# Tuning an antibody against a HicA toxin

The starting design is an antibody Fv that sits across the strands and an adjoining loop of a bacterial HicA family toxin, part of a type II toxin-antitoxin system.

Target: MARLKPLPFREIKRRLELKGFVEASQRGSHVKFIRRSLTSIDTVVVPKKTEVPVGTLRSILSQAHIRPEDWDRLE

Starting design: VH: QITLKESGPTLVKPTQTLTLTCTVSGFSLTSYLVNWIRQPPGKALEWLGVIDHEGGTLYNAAFMSRLTITKDNSKNQVVLTMNNMDPVDTATYYCARALNPLLWRGLDYWGQGTLVTVSS VL: DIQMTQSPSSLSASVGDRVTITCKASQDIDDFLAWYQQKPGKAPKLLIYDADKRETGVPDRFSGSGYGTDFTFTISSLQPEDIATYFCQQAYRSLWTFGQGTKLEIK

Folding the sequences together gives this model.
């Protein structure tokens, strides 16, 4: 059973990349990641912080369509 | 050096099937997407379809009943087949590469285009 | 389908003028917008991608901006060689729709 913890940007980026996302752009302190097929696109925006709080991380996982249990296995 | 070049018949009769071949160089079809676009004389660009690095295809709904895109990775060729040609299909046809691989930010390299005329 | 509407459809300007062309998407396309230049008898050339990033080798006078549905393409100081038709294109969804084009002429 996965439990979300605050994480630094670098670890969030690493896990998103393992799930097929790529870094697309950055605007200020926010970085956009994209996972795309011919028929679909998932877009997620991640703050570039040393600690991203659980509430923001929950939103990130929802945008990325990643279940918390699958996320936790990427540790 | 990255290049794309369209070749095939320049004149087609109504009801006939158009076959155009895009020959690519300087990149691998296993890593990039190739699109087909047409432009009727004096008119806007019209996207026809795409074939991706794995051979998956997607077509413009307006053409999907008569359009097929295939490729041969070893020959560096992408082939457009369009059935039941009509005089309104007269246009310059282009193949173009999409930016690699996941972001599709536009068409960074285009062929020179080939004019296809459909008339009796 | 995502429709791309450009304005104006044509314009005339003098060398050295600032030229602005707009493109509106019928749906939110984030920043997945490209601008192309097409000179007579030639294939289009990519100038701007991701709404505001210049392609390699494109002069500094060309720029883009925008996000979501409203996008702007700017030539800061028009040059004689900039006579062309300019197209926007969304690269967000599968149909990769183009705007109808803006024909630019120099007085």
């Amino acid at each position: 059973m996965a439990r979300l913890k605050p994480l630094p940007f670098r670890e969030i980026k690493r896990r998103l990349e393992l799930k097929g996302f790529v870094e697309a752009s950055q605007r200020g302190s926010h970085v956009k990641f994209i996972r795309r097929s011919l028929t679909s696109i998932d877009t997620v925006v991640v703050p570039k912080k040393t600690e991203v709080p659980v509430g923001t991380l929950r939103s990130i996982l929802s945008q990325a369509h990643i279940r918390p249990e699958d996320w936790d296995r990427l540790e | 050096q990255i290049t794309l070049k369209e070749s095939g018949p320049t004149l087609v009769k109504p009801t006939q099937t158009l076959t155009l071949t895009c020959t690519v160089s300087g990149f691998s079809l296993t890593s990039y997407l190739v699109n087909w676009i047409r432009q009727p004389p004096g008119k806007a660009l019209e996207w026809l379809g795409v074939i991706d690095h794995e051979g998956g295809t997607l077509y413009n709904a307006a053409f999907m009943s008569r359009l097929t895109i295939t490729k041969d990775n070893s020959k560096n060729q992408v082939v457009l087949t369009m059935n039941n040609m009509d005089p309104v299909d007269t246009a310059t046809y282009y193949c173009a590469r999409a930016l690699n691989p996941l972001l599709w930010r536009g068409l960074d390299y285009w062929g020179q285009g080939t004019l296809v005329t459909v008339s009796s | 389908d995502i429709q791309m509407t450009q304005s104006p459809s044509s314009l005339s300007a003098s060398v050295g003028d600032r030229v602005t062309i707009t493109c509106k998407a019928s749906q939110d396309i984030d920043d997945f917008l490209a601008w192309y230049q097409q000179k007579p008898g030639k294939a289009p050339k990519l100038l701007i991608y991701d709404a505001d990033k210049r392609e390699t080798g494109v002069p500094d006078r060309f720029s883009g901006s925008g996000y979501g549905t409203d996008f702007t393409f700017t030539i800061s100081s028009l040059q004689p060689e900039d006579i062309a038709t300019y197209f926007c294109q969304q690269a967000y969804r599968s149909l990769w729709t183009f705007g109808q084009g803006t024909k630019l002429e120099i007085k």

Numbering is sequential along each chain. Antibody residues are marked VH or VL; all others belong to the target.

In CDR-H3, VH Leu102 and VH Leu103 cover a hydrophobic patch of Val22, Ala24 and Ile34, while VH Trp104 rests against Arg36. CDR-H2 meets Leu38 in the target's loop, and VL Phe32 and VL Tyr92 meet Ile41. VL Asp30 and VL Asp31 form salt bridges with Lys32, as does VL Asp52 with Arg27.

Each variant is made from and compared with the best design so far, called the reference. All structures, gains, losses and ties here are computed estimates, not measurements.

## Variant 1

Problem: Is VH W104F with VL F32E expected to keep, gain or lose binding?

Solution: It is likely to lose a great deal. VH Trp104 lies against Arg36 and VL Phe32 against Ile34 and Ile41, but the variant cannot be placed reliably. A charge beside two isoleucines is plausibly costly, though this pair alone cannot assign blame.

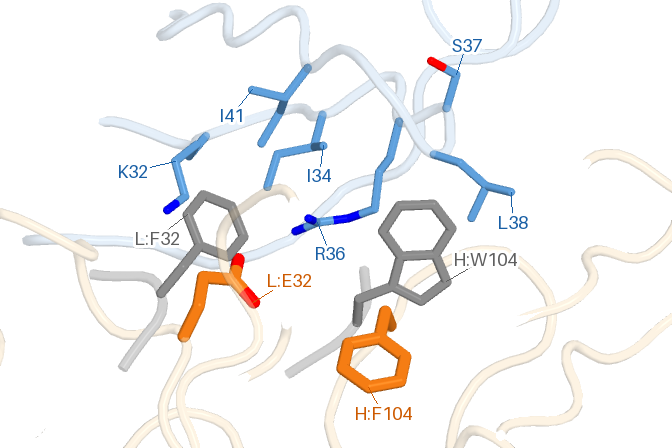
VL F32E and VH W104F near Ile34, Arg36 and Ile41, with old side chains gray, new ones orange and target residues blue. Dashes in these pictures mark polar contacts in a single prediction; the description keeps to bonds found in a majority of the models.

## Variant 2

Problem: Is VH N100D with VL A91N better than, worse than or the same as the reference?

Solution: Better, by prediction, and it becomes the reference. VH position 100 has no stable target contact before or after, and VL Asn91 keeps the alanine's backbone hydrogen bond to Arg36. These contacts leave the gain unexplained.

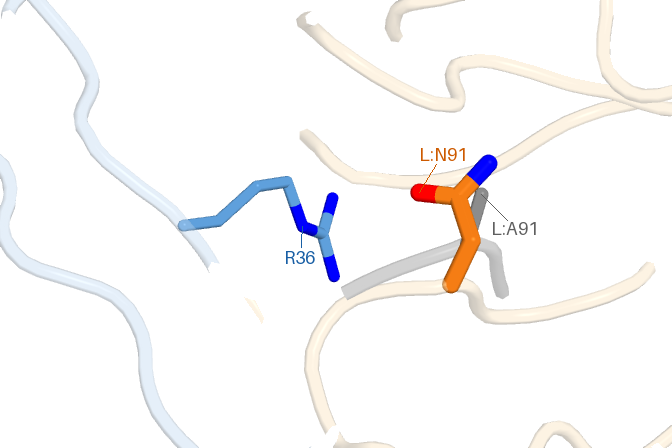
VL A91N beside Arg36.

## Variant 3

Problem: VH A98Y with VH L99K: good idea or bad idea for binding?

Solution: Good idea: predicted affinity rises, and both mutations carry forward. Neither CDR-H3 position holds the target, before or after. Elsewhere, VL Asp31 gains a salt bridge with Arg27 and VH Leu103 loses a backbone hydrogen bond to Arg36, so the benefit may be indirect.

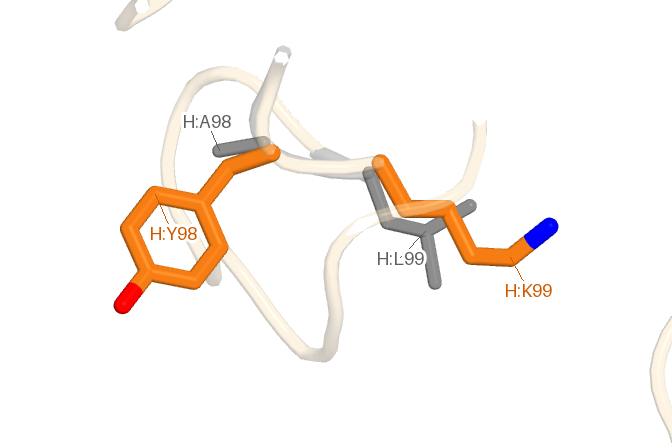
VH A98Y and VH L99K, with no target residue near enough to draw.

## Variant 4

Problem: Should we expect VH L33F with VH W104D to keep, gain or lose binding?

Solution: Expect a large loss. In the reference, VH Leu33 only grazes Leu38, whereas VH Trp104 spans Arg36, Ser37 and Leu38. The variant finds no dependable placement. Aspartate might seem a natural partner for arginine, but it probably cannot replace the ring's broad surface.

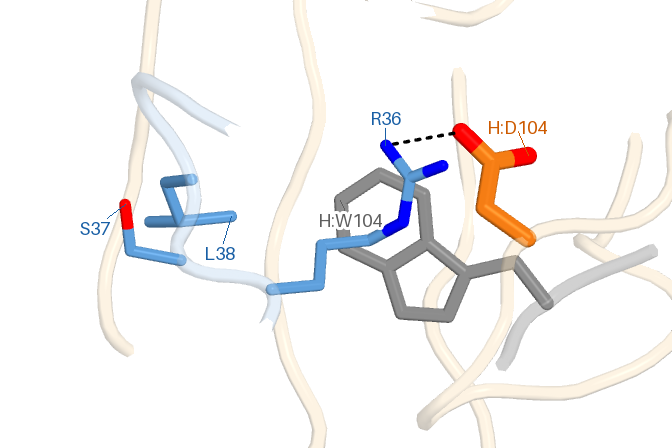
VH W104D beside Arg36, Ser37 and Leu38.

## Variant 5

Problem: Does VH L102E with VH L103Y bind better, worse or the same?

Solution: Worse, as modelled. VH Glu102 still touches Val22, and VH Tyr103 still covers Val22, Ala24 and Ile34, adding a backbone hydrogen bond to Arg36. VL Phe32 also reaches Thr43, and VL Asp50 gains a backbone hydrogen bond to Arg27. The cost of putting polar groups on a hydrophobic patch may outweigh these additions.

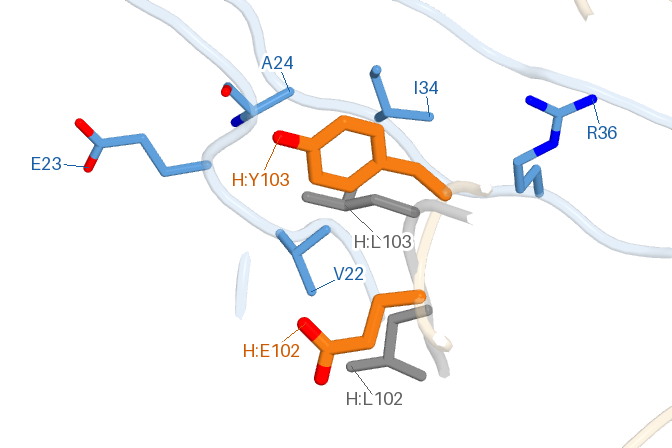
VH L102E and VH L103Y near Val22, Ala24, Ile34 and Arg36.

## Variant 6

Problem: Is VL D31W with VL D52Y a good idea?

Solution: No, predicted binding drops. VL Trp31 trades salt bridges with Arg27 and Lys32 for contact with Ala24, and VL Tyr52 gives up the other bridge to Arg27. Although Arg36 gains a backbone hydrogen bond from VH Leu103 and packing from VL Phe32, the lost charge pairing seems to matter more.

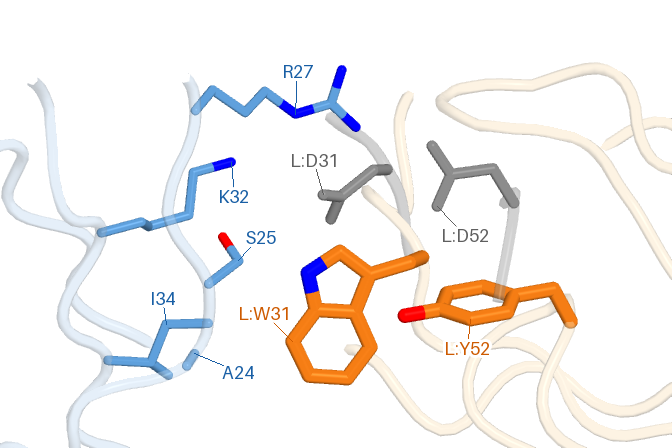
VL D31W and VL D52Y near Ala24, Arg27 and Lys32.

## Variant 7

Problem: Will VH K99W with VL N91A keep, gain or lose binding?

Solution: It is likely to lose binding. VH position 99 still makes no lasting contact, VL Ala91 keeps the backbone hydrogen bond to Arg36, and VH Leu103 gains one to the same residue. Nothing in these contacts accounts for the decline.

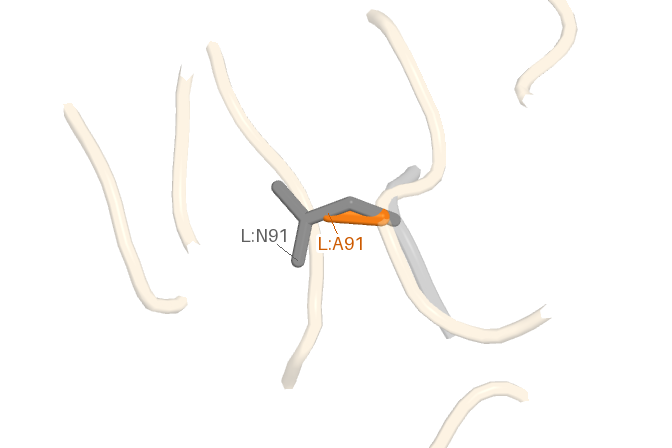
VL N91A, with no target residue close enough to show.

## Variant 8

Problem: Is VL L95E with VL W96L better, worse or the same?

Solution: It is predicted to be better, and becomes the reference. VL Trp96 only brushes Arg36 and Leu38, and neither new side chain steadily touches the target. Nearby VL Ser94, however, now nestles against Leu38 and hydrogen-bonds to its backbone. Together, the mutations may let CDR-L3 settle closer to the target's loop.

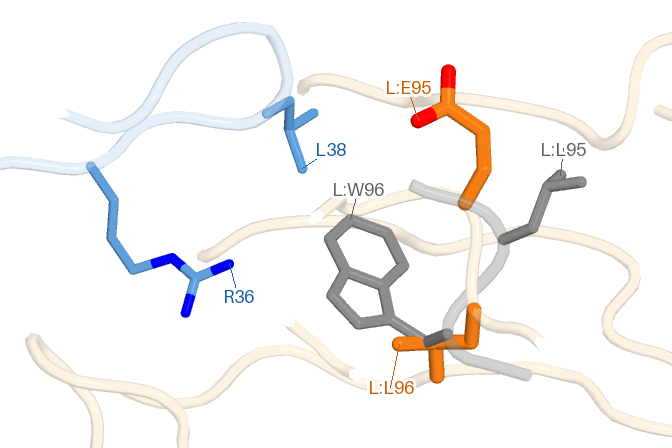
VL L95E and VL W96L with Arg36 and Leu38.

## Variant 9

Problem: VH W104D with VL F32Q: good idea or bad?

Solution: Bad: computed binding falls sharply, and no convincing complex emerges. The rings covering Arg36 through Leu38 and the Ile34 and Ile41 pair both give way to smaller polar groups, which probably leaves too little packing to hold the target.

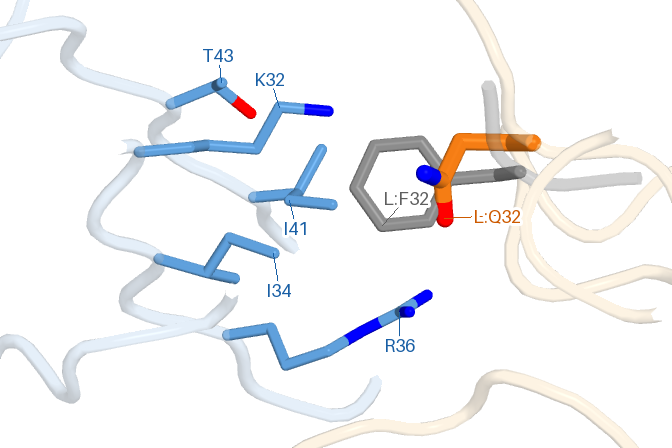
VL F32Q laid onto the earlier design's pose, near Ile34, Arg36 and Ile41.

## Variant 10

Problem: Is binding kept, gained or lost with VH W104E and VH R105L?

Solution: Much of it is likely lost, and the variant's position on the target is uncertain. The mutations remove both the ring against Arg36 and the VH Arg105 side chain that hydrogen-bonds to the Ala24 backbone. Either could matter, but again a variant with an acid at VH position 104 fares badly.

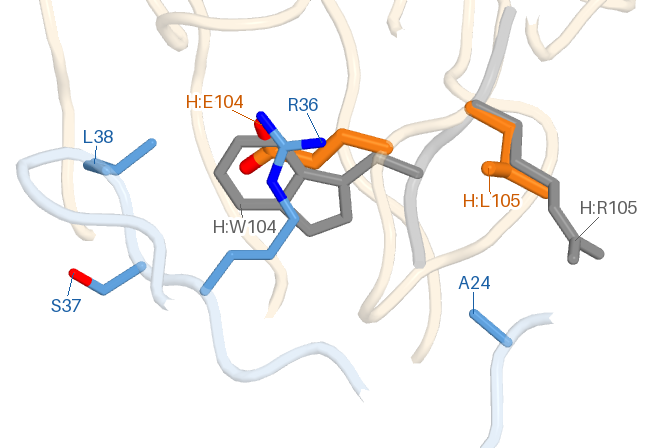
VH W104E and VH R105L laid onto the earlier design's pose, near Ala24, Arg36, Ser37 and Leu38.

## Variant 11

Problem: How does VH E54D with VL Y92L compare with the reference?

Solution: It is predicted to be about the same, so the reference stands. VH position 54 stays without a firm contact. VL Leu92 preserves the tyrosine's backbone hydrogen bond to Arg36 and its contact with Ile41, suggesting that a hydrophobic side chain suffices there without a ring.

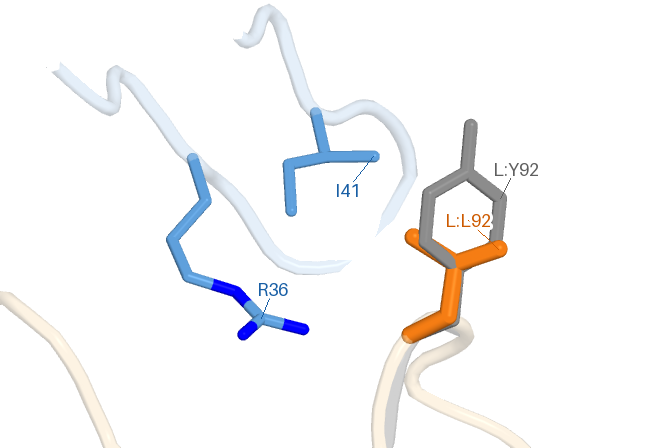
VL Y92L beside Arg36 and Ile41.

## Variant 12

Problem: VH G56R with VH T57Q: helpful or harmful?

Solution: Neither, really. Modelled binding holds steady, and the reference stays. Both CDR-H2 positions skim Leu38 before and after, so this edge of the interface seems to accept longer side chains without using them.

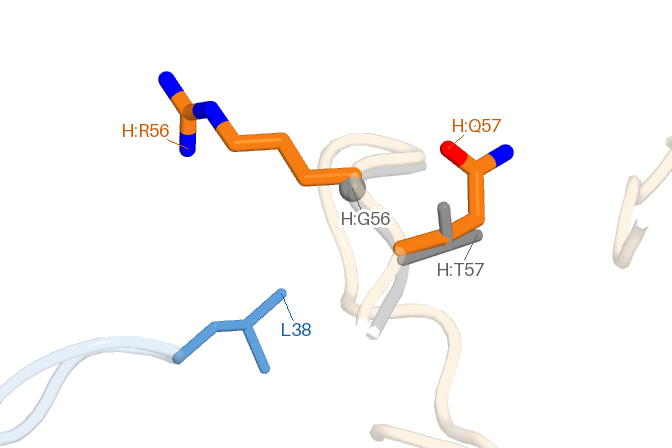
VH G56R and VH T57Q near Leu38.

## Variant 13

Problem: Would VH L103F with VL D31G keep, gain or lose binding?

Solution: A large loss is expected. VH Phe103 retains Val22 but lets go of Ala24 and Ile34, and VL Gly31 cannot bridge to Arg27 or Lys32. The VL Asp52 bridge to Arg27 also disappears, as does a like-charge approach between VL Lys53 and Arg27. Both packing and charge pairing suffer, so neither mutation can be singled out.

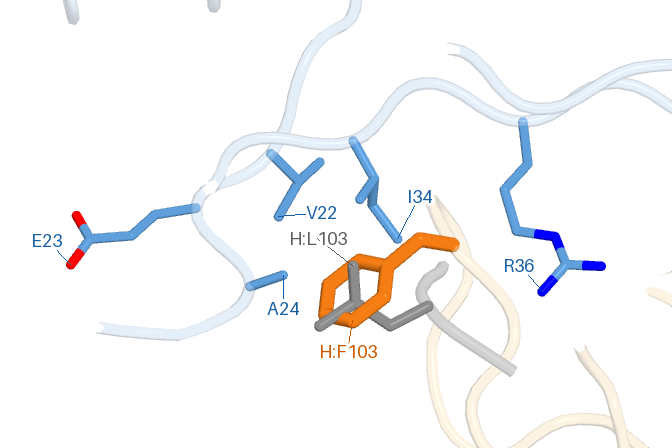
VH L103F near Val22, Ala24 and Ile34.

## Variant 14

Problem: Is VH W104F with VL N91A better, worse or the same?

Solution: About the same in prediction, so neither is adopted. VH Phe104 covers Arg36, Ser37 and Leu38 as tryptophan does, VL Ala91 keeps its backbone bond to Arg36, and VH Val50 now meets Leu38. A smaller ring apparently serves, which points to VL F32E as the likelier problem in variant 1, although the backgrounds differ.

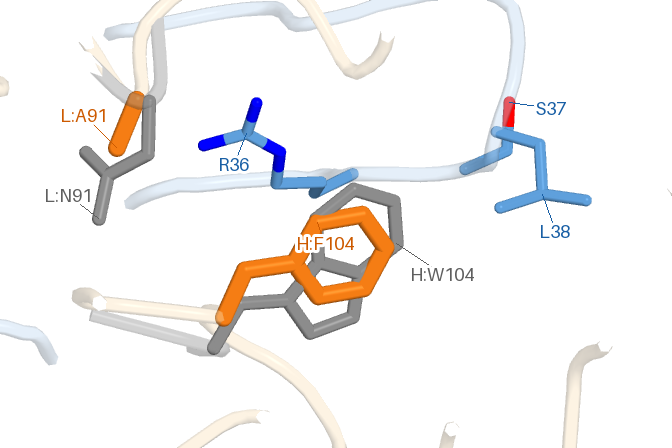
VH W104F and VL N91A with Arg36, Ser37 and Leu38.

## Variant 15

Problem: Is VH D52T with VL D31Y a good or bad idea?

Solution: Bad, with a steep drop in predicted binding. VH Thr52 keeps the contact with Leu38. VL Tyr31 lies against Ser25 and Lys32 but forfeits the salt bridges to Arg27 and Lys32. That is the likelier cause, and a new hydrogen bond from VL Tyr67 to Lys32 does not appear to compensate.

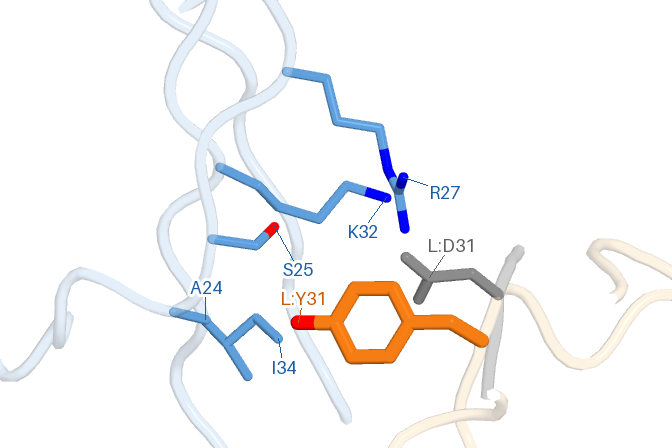
VL D31Y near Ser25, Arg27 and Lys32.

## Variant 16

Problem: Does VH G56A with VL R93D keep, gain or lose binding?

Solution: It is likely to lose binding. VH position 56 still only grazes Leu38, and VL position 93 only grazes Arg36, so the new acid forms no salt bridge. The contacts offer no clear reason for the loss.

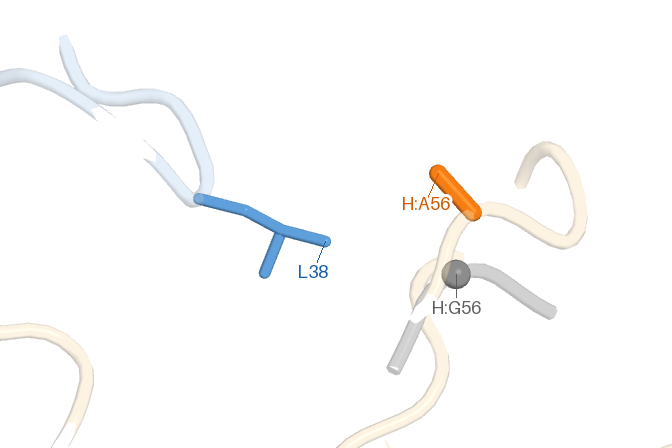
VH G56A near Leu38.

## What the target wants

The best design is variant 8, carrying VH A98Y, L99K and N100D with VL A91N, L95E and W96L. It is predicted to be far better than the start, with a confidently modelled interface.

Final design: VH: QITLKESGPTLVKPTQTLTLTCTVSGFSLTSYLVNWIRQPPGKALEWLGVIDHEGGTLYNAAFMSRLTITKDNSKNQVVLTMNNMDPVDTATYYCARYKDPLLWRGLDYWGQGTLVTVSS VL: DIQMTQSPSSLSASVGDRVTITCKASQDIDDFLAWYQQKPGKAPKLLIYDADKRETGVPDRFSGSGYGTDFTFTISSLQPEDIATYFCQQNYRSELTFGQGTKLEIK

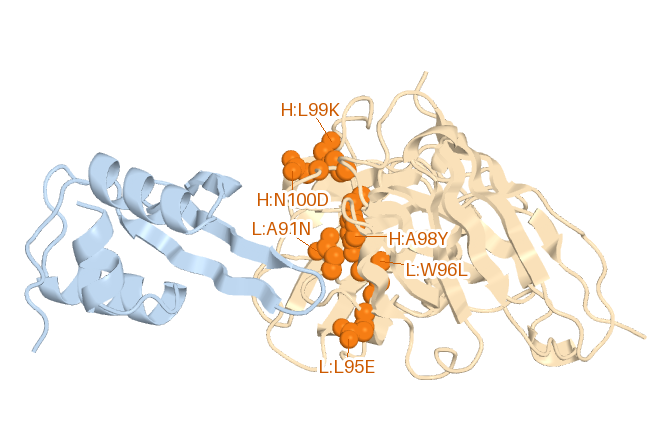
The final complex, with the target pale blue, the antibody pale orange and side chains that differ from the start as orange spheres.

The predictions favor an aromatic ring at VH position 104, tryptophan or phenylalanine, across Arg36, Ser37 and Leu38. They favor leucines at VH positions 102 and 103 over Val22, Ala24 and Ile34, and VL Phe32 against Ile34 and Ile41. VL position 92 accepts tyrosine or leucine. Facing Arg27 and Lys32, they favor the aspartates at VL positions 30, 31 and 52, most clearly VL Asp31, since every variant replacing it fares worse.

The gains come from paired mutations in CDR-H3 and CDR-L3 whose side chains make little direct contact. They preserve the core, including the VH Arg105 bond to Ala24, while VL Asp31 reaches Arg27 and VL Ser94 reaches Leu38.

Because every variant pairs two mutations, single-position lessons remain inferences. Still, the predictions argue against acids in place of the core's hydrophobic side chains, and against trading the VL salt bridges for aromatic bulk.